The target is a DUF86 domain-containing protein from Chloroflexota.

Target sequence: MKNDVVNLIDMKFACERIRTIVDGVDIDDFVLDEQATYAVSFELLALGEASKHVYSSTRHDLDDIPWQDLRLMRNMLAHEHFTINPRTLYRTAVYDVPAIEKALDDYLSRYRLDKA

Starting minibinder sequence: PLTPEEIAKLTLKEVVKGILDLWPKEDEDPDSPEIEAEIAAYMGEFMKRMQEEGGEPFEVFNRLAEEVAEDEAQ

All structures and outcomes here are computed predictions, not experimental measurements.

## E26Y and F61L

Binder E26 hydrogen-bonds to target S56 and, through its backbone, R59; binder F61 rests against target L72. What do E26Y and F61L do to predicted binding?

They weaken it greatly, so the starting design remains the incumbent, our best so far. The mutant cannot be placed reliably on the target, and either replacement could be responsible.

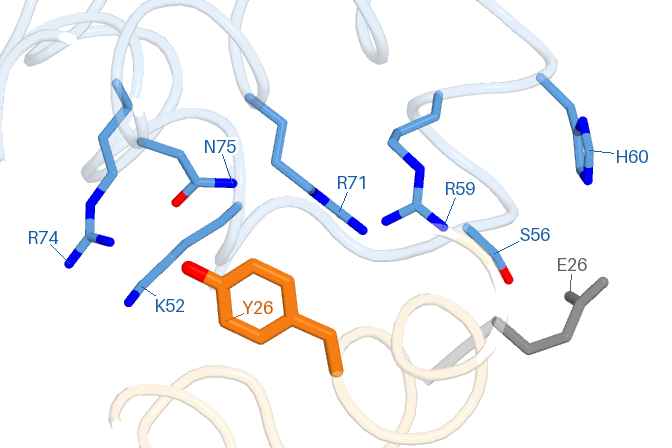
E26Y is overlaid on the earlier pose near target S56 and R59, with the old side chain gray, the new one orange and target residues blue. Dashes in these pictures mark polar contacts in a single prediction; the discussion ignores those that don't recur across predictions.

## P57G, N62H and A65E

Binder P57 touches target M76, binder N62 hydrogen-bonds to target D69, and binder A65 has no steady partner. Before we order P57G, N62H and A65E, tell me: do they hurt predicted binding?

Yes, it suffers, and the incumbent stays. H62 keeps the bond and reaches target L72, but G57 only grazes M76 and E65 finds no lasting contact. Losing proline's packing and rigidity may outweigh the gain.

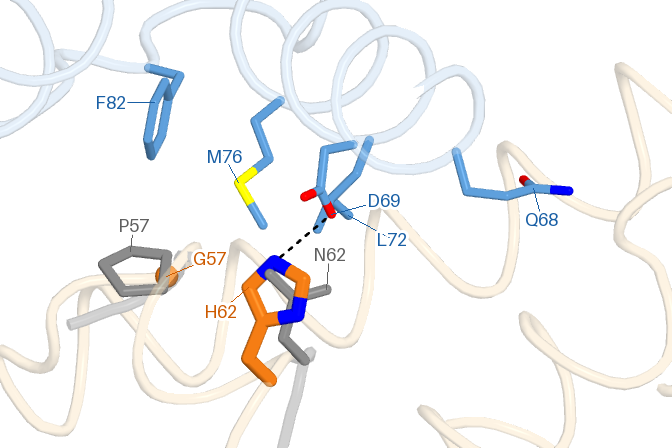
N62H and P57G are shown with target D69, L72 and M76.

## P30L, E36K and F61A

Binder P30 lies against target K52 and H53, binder E36 forms salt bridges with target K52 and R74, and binder F61 meets target L72. Does the mutant with P30L, E36K and F61A lose affinity?

Yes, much predicted affinity is lost, and we keep the incumbent. No convincing complex emerges. A lysine facing two positive side chains could be repelled, though the other replacements may matter as much.

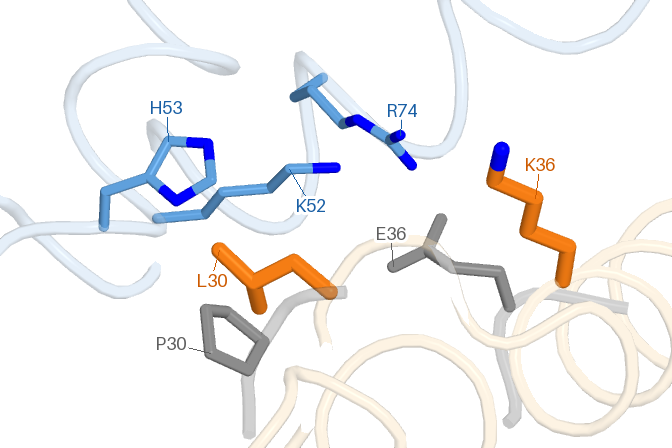
P30L and E36K appear beside target K52, H53 and R74.

## F46Y, E56Q and F58N

Binder F46 grazes target M76, binder E56 hydrogen-bonds to target T88, and binder F58 covers target D69, L72 and M73. In your opinion, do F46Y, E56Q and F58N push affinity up or down?

Far down, by prediction, so the incumbent stands. With the mutant's placement uncertain, we can only suspect that small, polar asparagine is a poor cover for that largely hydrophobic patch.

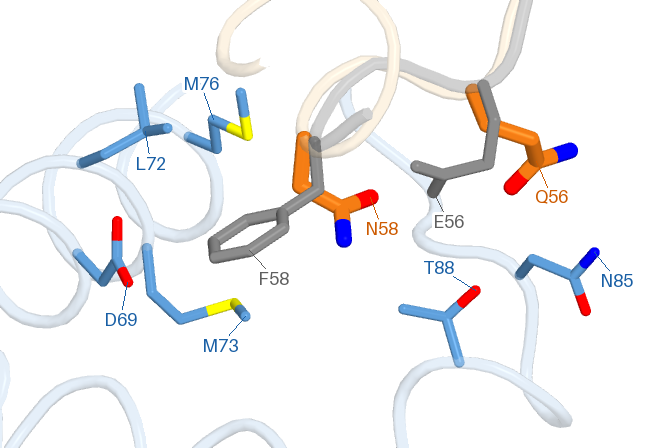
F58N and E56Q are drawn with target D69, L72, M73 and T88.

## P30I, E36S and F46W

Recall that binder P30 touches target K52 and H53, binder E36 pairs with target K52 and R74, and binder F46 brushes target M76. What would you expect from P30I, E36S and F46W?

Expect much weaker binding; none is carried forward. There is no dependable bound structure to inspect. Serine gives up the charge behind the salt bridges, and tryptophan may crowd its neighbours, but neither effect is isolated.

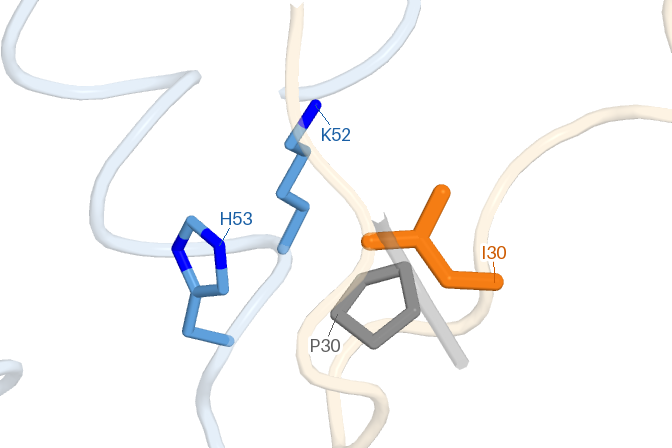
P30I is overlaid on the earlier pose beside target K52 and H53.

## G44L and F61V

Binder G44, in helix 3, scarcely reaches target H79, while binder F61, in helix 4, leans on target L72. What do G44L and F61V do to binding?

They sharply weaken predicted binding, leaving the incumbent in place. The mutant finds no trustworthy fit. Valine is shorter than phenylalanine and less comfortable in a helix, which may contribute.

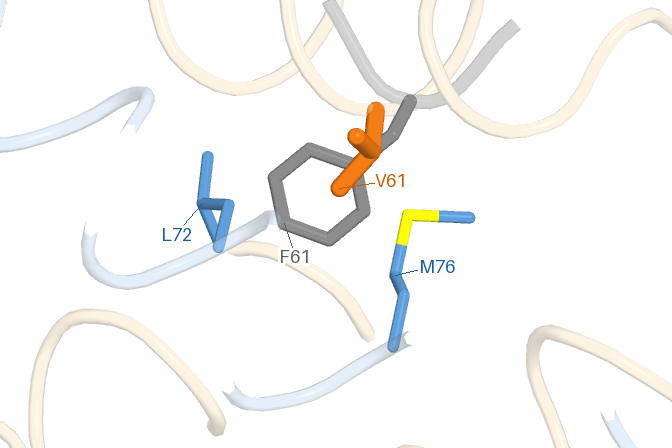
F61V is shown with target L72 and M76.

## G44Y and F58M

Binder G44 offers target H79 almost nothing, and binder F58 sits on target D69, L72 and M73. Before G44Y and F58M go on an order sheet, do they hurt binding?

No, they are predicted to help, and this mutant becomes the incumbent. Y44 lies against target H79 and F82, with a backbone hydrogen bond to H79. M58 keeps the old partners and adds target M76. An aromatic ring plausibly suits that loop's rings, and flexible methionine the helix surface, but this comparison cannot divide the credit.

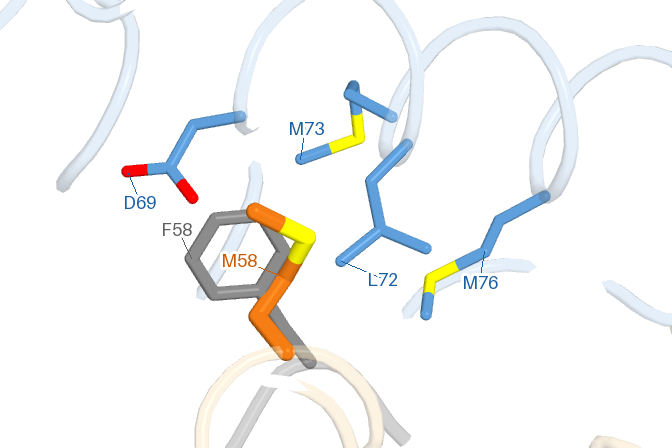
F58M appears among target D69, L72, M73 and M76.

## P57V and F61L

Binder P57 and F61 contact target M76 and L72, respectively. Does the mutant with P57V and F61L lose affinity?

Yes, the predicted loss is large, and both are dropped. No reliable arrangement is found. Both replacements remain hydrophobic, so shape may matter here as well as greasiness.

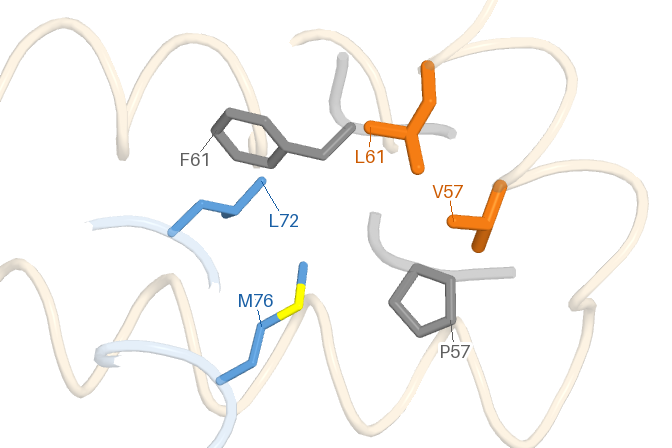
F61L and P57V are overlaid on the earlier pose near target L72 and M76.

## P30R, E36D and A40N

Binder P30 rests on target K52 and H53, binder E36 bridges target K52 and R74, and binder A40 skims target H79. Which way do you think P30R, E36D and A40N move affinity?

Down, in the prediction; the incumbent holds. R30 touches target H53 and Y55 and bonds to H53's backbone, but D36 and N40 lack steady partners. Aspartate may be too short for the old salt bridges. Elsewhere, binder E26 gains salt bridges while binder D27 leaves target Y55 and S56.

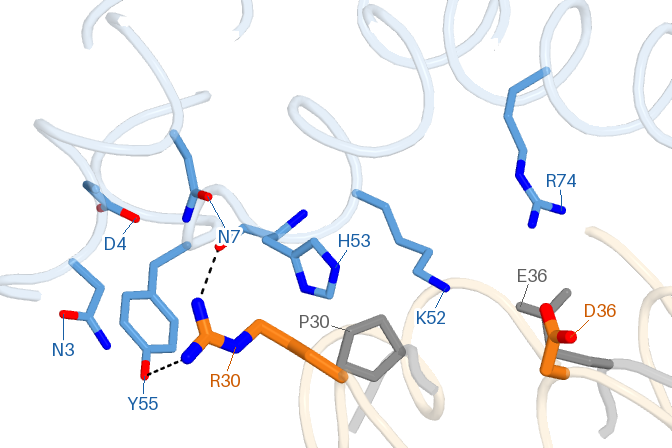
P30R and E36D are drawn with target K52, H53, Y55 and R74.

## A40M and Y44K

Binder A40 just reaches target H79, while binder Y44 bonds to H79 and lies across it and target F82. What would you expect of A40M with Y44K?

Expect far weaker binding, so the incumbent stays. M40 reaches target N75, but K44 retains only the packing against H79, and binder D27 again leaves target Y55 and S56. Losing the ring beside F82 is a likely cost.

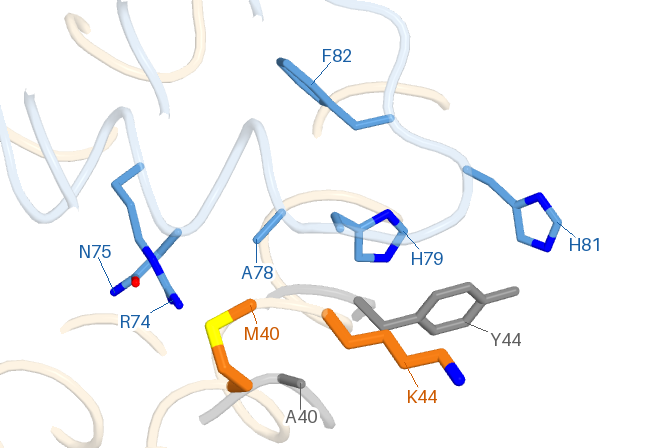
Y44K and A40M are shown with target N75, H79 and F82.

## P30M and Y44R

Binder P30 nestles against target K52 and H53, and binder Y44 against target H79 and F82. What do P30M and Y44R do to binding?

They weaken modelled binding, and neither is kept. M30 makes only glancing contacts, while R44 touches H79 but loses the hydrogen bond and F82. Long, flexible chains may fit these sites less snugly than rings do.

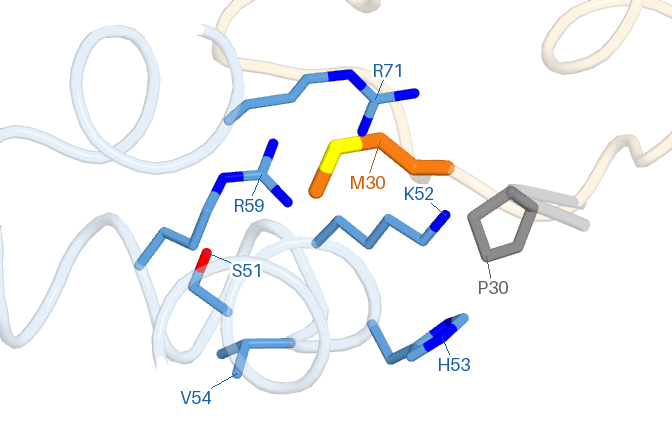
P30M appears near target K52, H53 and R71.

## E56F and P57A

Binder E56, in a loop, now only brushes target T88; its neighbour P57 meets target M76. Before ordering E56F with P57A, should we expect binding to suffer?

Yes, predicted binding suffers badly, and we keep the incumbent. Yet F56 reaches target N85 and A57 still meets M76, so the local contacts do not explain it. Farther away, binder D27 loses target Y55 and S56.

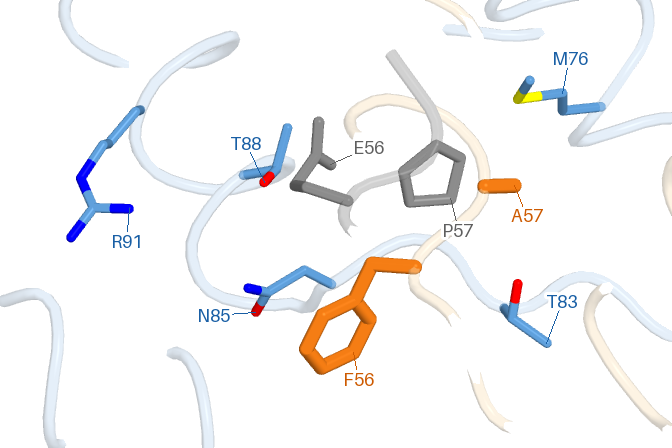
P57A and E56F are drawn with target M76, N85 and T88.

## W23F and Q51P

Binder W23, in helix 2, spans target Q68, R71 and L72; binder Q51, in helix 3, touches target F82. Does the mutant with W23F and Q51P lose affinity?

Yes, computed affinity falls steeply, and the incumbent remains. The complex cannot be modelled with confidence. A smaller ring may cover too little, and proline may disrupt the helix.

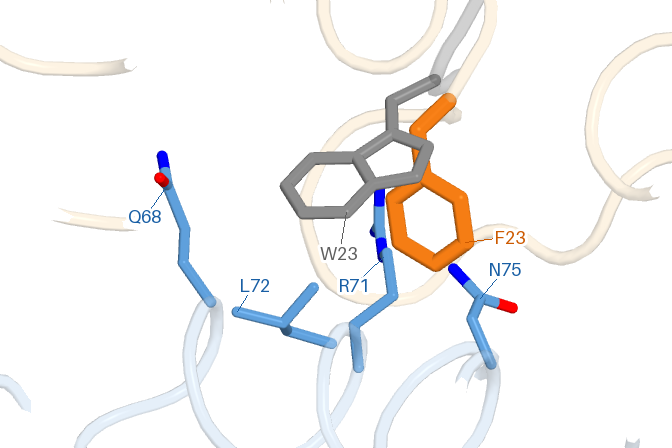
W23F is overlaid on the earlier pose with target Q68, R71, L72 and N75.

## Y44Q and F61D

Binder Y44 covers target H79 and F82, and binder F61 covers target L72. Would you say Y44Q and F61D push affinity up or down?

Down a long way, as predicted by the calculation, so neither survives. No credible placement emerges. Two aromatic rings are gone, and a negative charge beside leucine is probably costly to bury.

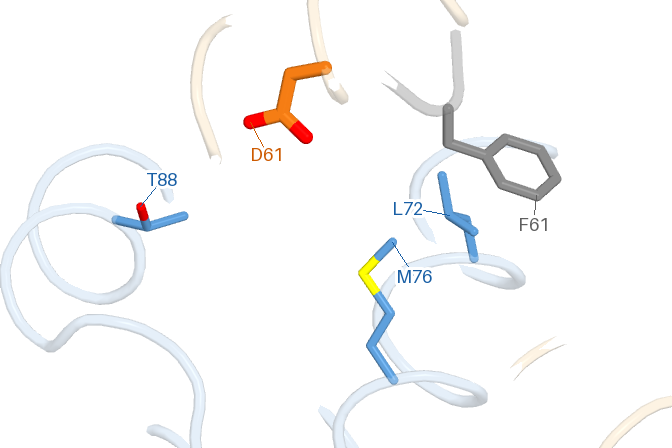
F61D is overlaid on the earlier pose near target L72, M76 and T88.

## E26D

In the incumbent, binder E26 makes a backbone hydrogen bond to target R59. What would you expect from E26D alone?

Expect stronger binding; this mutant is the new incumbent. D26 keeps the same charge on a shorter side chain and makes the same bond. The gain belongs to this replacement, but the contacts do not explain it.

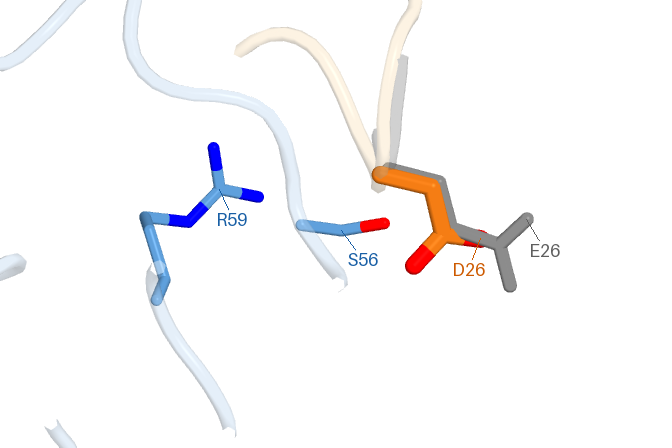
E26D is shown beside target S56 and R59.

## Y44G

Binder Y44 now rests on target F82. What does Y44G, a return to the starting residue, do to binding?

It greatly weakens predicted binding, so tyrosine stays. G44 loses F82 and hardly reaches target H79, while binder P24, D26 and D27 lose contacts too. This single replacement isolates the value of the tyrosine, whose ring may help seat the whole binder.

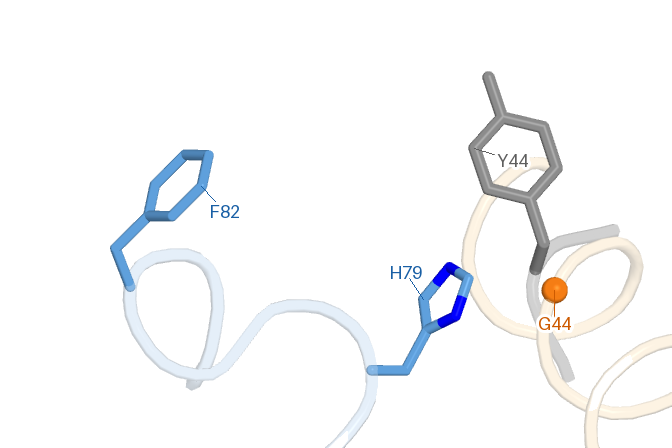
Y44G appears with target H79 and F82.

## L12T, P24E and D26E

Binder L12 has no steady target contact, while binder P24 and D26 make backbone hydrogen bonds to target R71 and R59, respectively. Before we order L12T, P24E and D26E, tell me: do they hurt binding?

No, predicted binding improves, and all three enter the incumbent. T12 and E24 have no lasting partners, but E26 forms salt bridges with target K52 and R71. Binder D27 trades target Y55 and S56 for salt bridges with R59 and R71, and binder W23 gains a backbone bond to R71.

Glutamate at 26 lost to aspartate earlier, so context seems to matter. Perhaps removing proline lets helix 2 present its acids differently, though no replacement is isolated here.

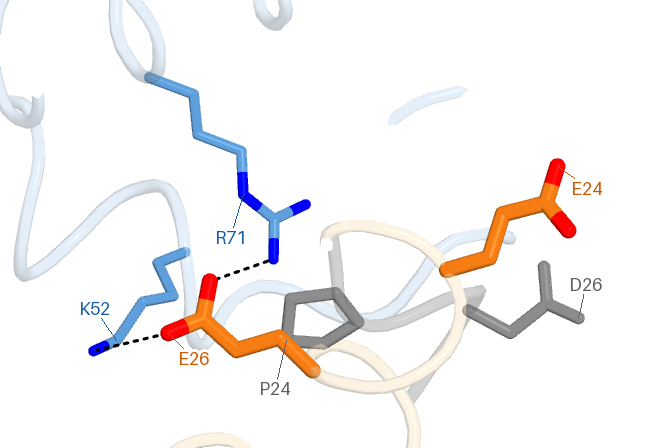
D26E and P24E are shown near target K52 and R71, with the earlier binder overlaid on the mutant's pose.

## A65L

Binder A65, in helix 4, lightly touches target Q68. Does the A65L mutant lose affinity?

No, predicted affinity is about the same, and the incumbent is retained. L65 also only grazes Q68, suggesting that the added bulk finds little to grip. Binder N62's bond to Q68 and binder E26's packing against target K52 disappear without evident cost.

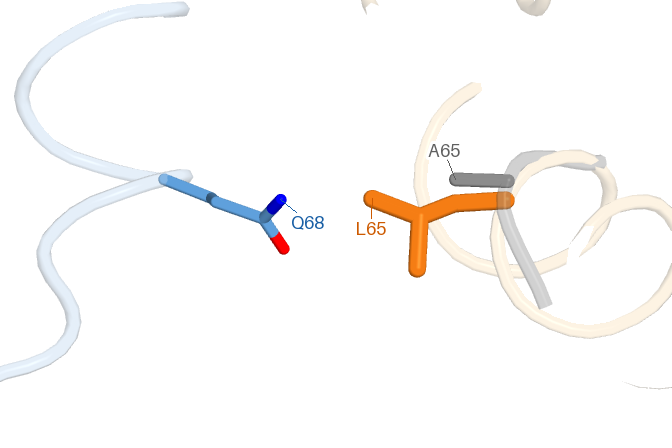
A65L is drawn beside target Q68.

## Y44R, E56R and F61I

Binder Y44 lies on target H79 and F82, binder E56 skims target T88, and binder F61 meets target L72. What is your view: do Y44R, E56R and F61I send affinity up or down?

Down, by prediction, and the incumbent stands. R44 merely brushes target H81, R56 has no steady partner, and I61 still meets L72. Binder Q51 also loses F82, so a looser hold on that target loop is a plausible cause.

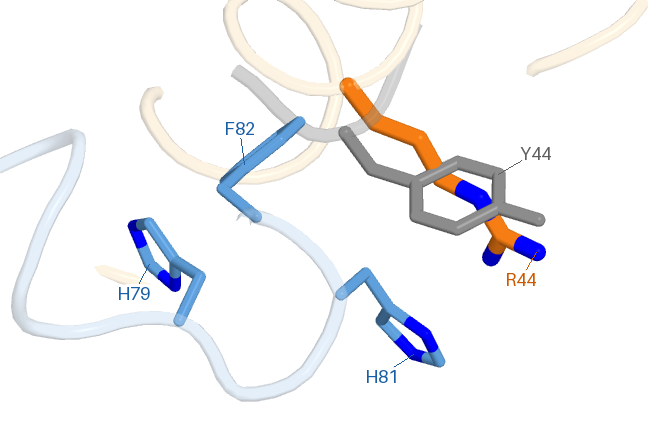
Y44R is shown with target H79, H81 and F82.

## What this target wants

The best design overall is: PLTPEEIAKLTTKEVVKGILDLWEKEDEDPDSPEIEAEIAAYMYEFMKRMQEEGGEPMEVFNRLAEEVAEDEAQ

It carries L12T, P24E, G44Y and F58M, and is predicted to bind far better than the start, with a confidently modelled interface.

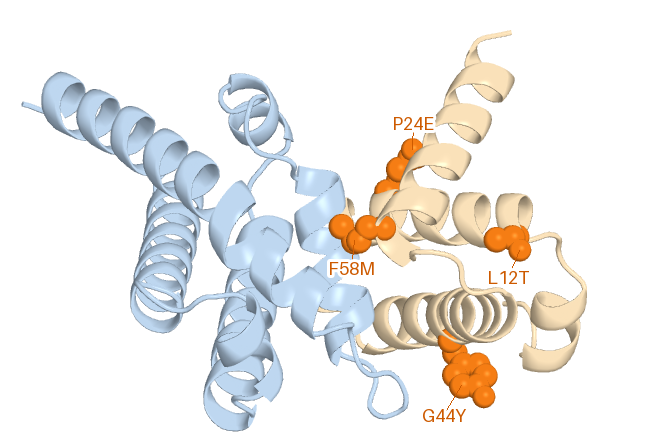
The whole final complex shows the target in pale blue and the binder in pale orange, with side chains that differ from the start as orange spheres.

The predictions favor hydrophobic cover over target L72 and M76, supplied by binder W23, M43, M47, P57, M58 and F61. Beside it, they favor a tyrosine at binder position 44 against target H79 and F82. That is the best-supported lesson, since removing this side chain alone causes a large predicted loss.

They also favor acidic side chains at binder positions 26, 27 and 36, facing target K52, R59, R71 and R74. Glutamate appears to supply the reach needed at 36, while the better length at 26 seems to depend on its surroundings. Binder P30 against target K52 and H53, and binder N62 bonded to target Q68 and D69, add further contacts.

The predictions argue against glycine or flexible polar and basic chains at binder position 44, and show no benefit from leucine at 65. Mutants that replace binder W23, P30, E36, E56, P57 or F61, or put asparagine at 58, all fare worse. Each of those carries several replacements, however, so they are grounds for caution rather than proof about any one position.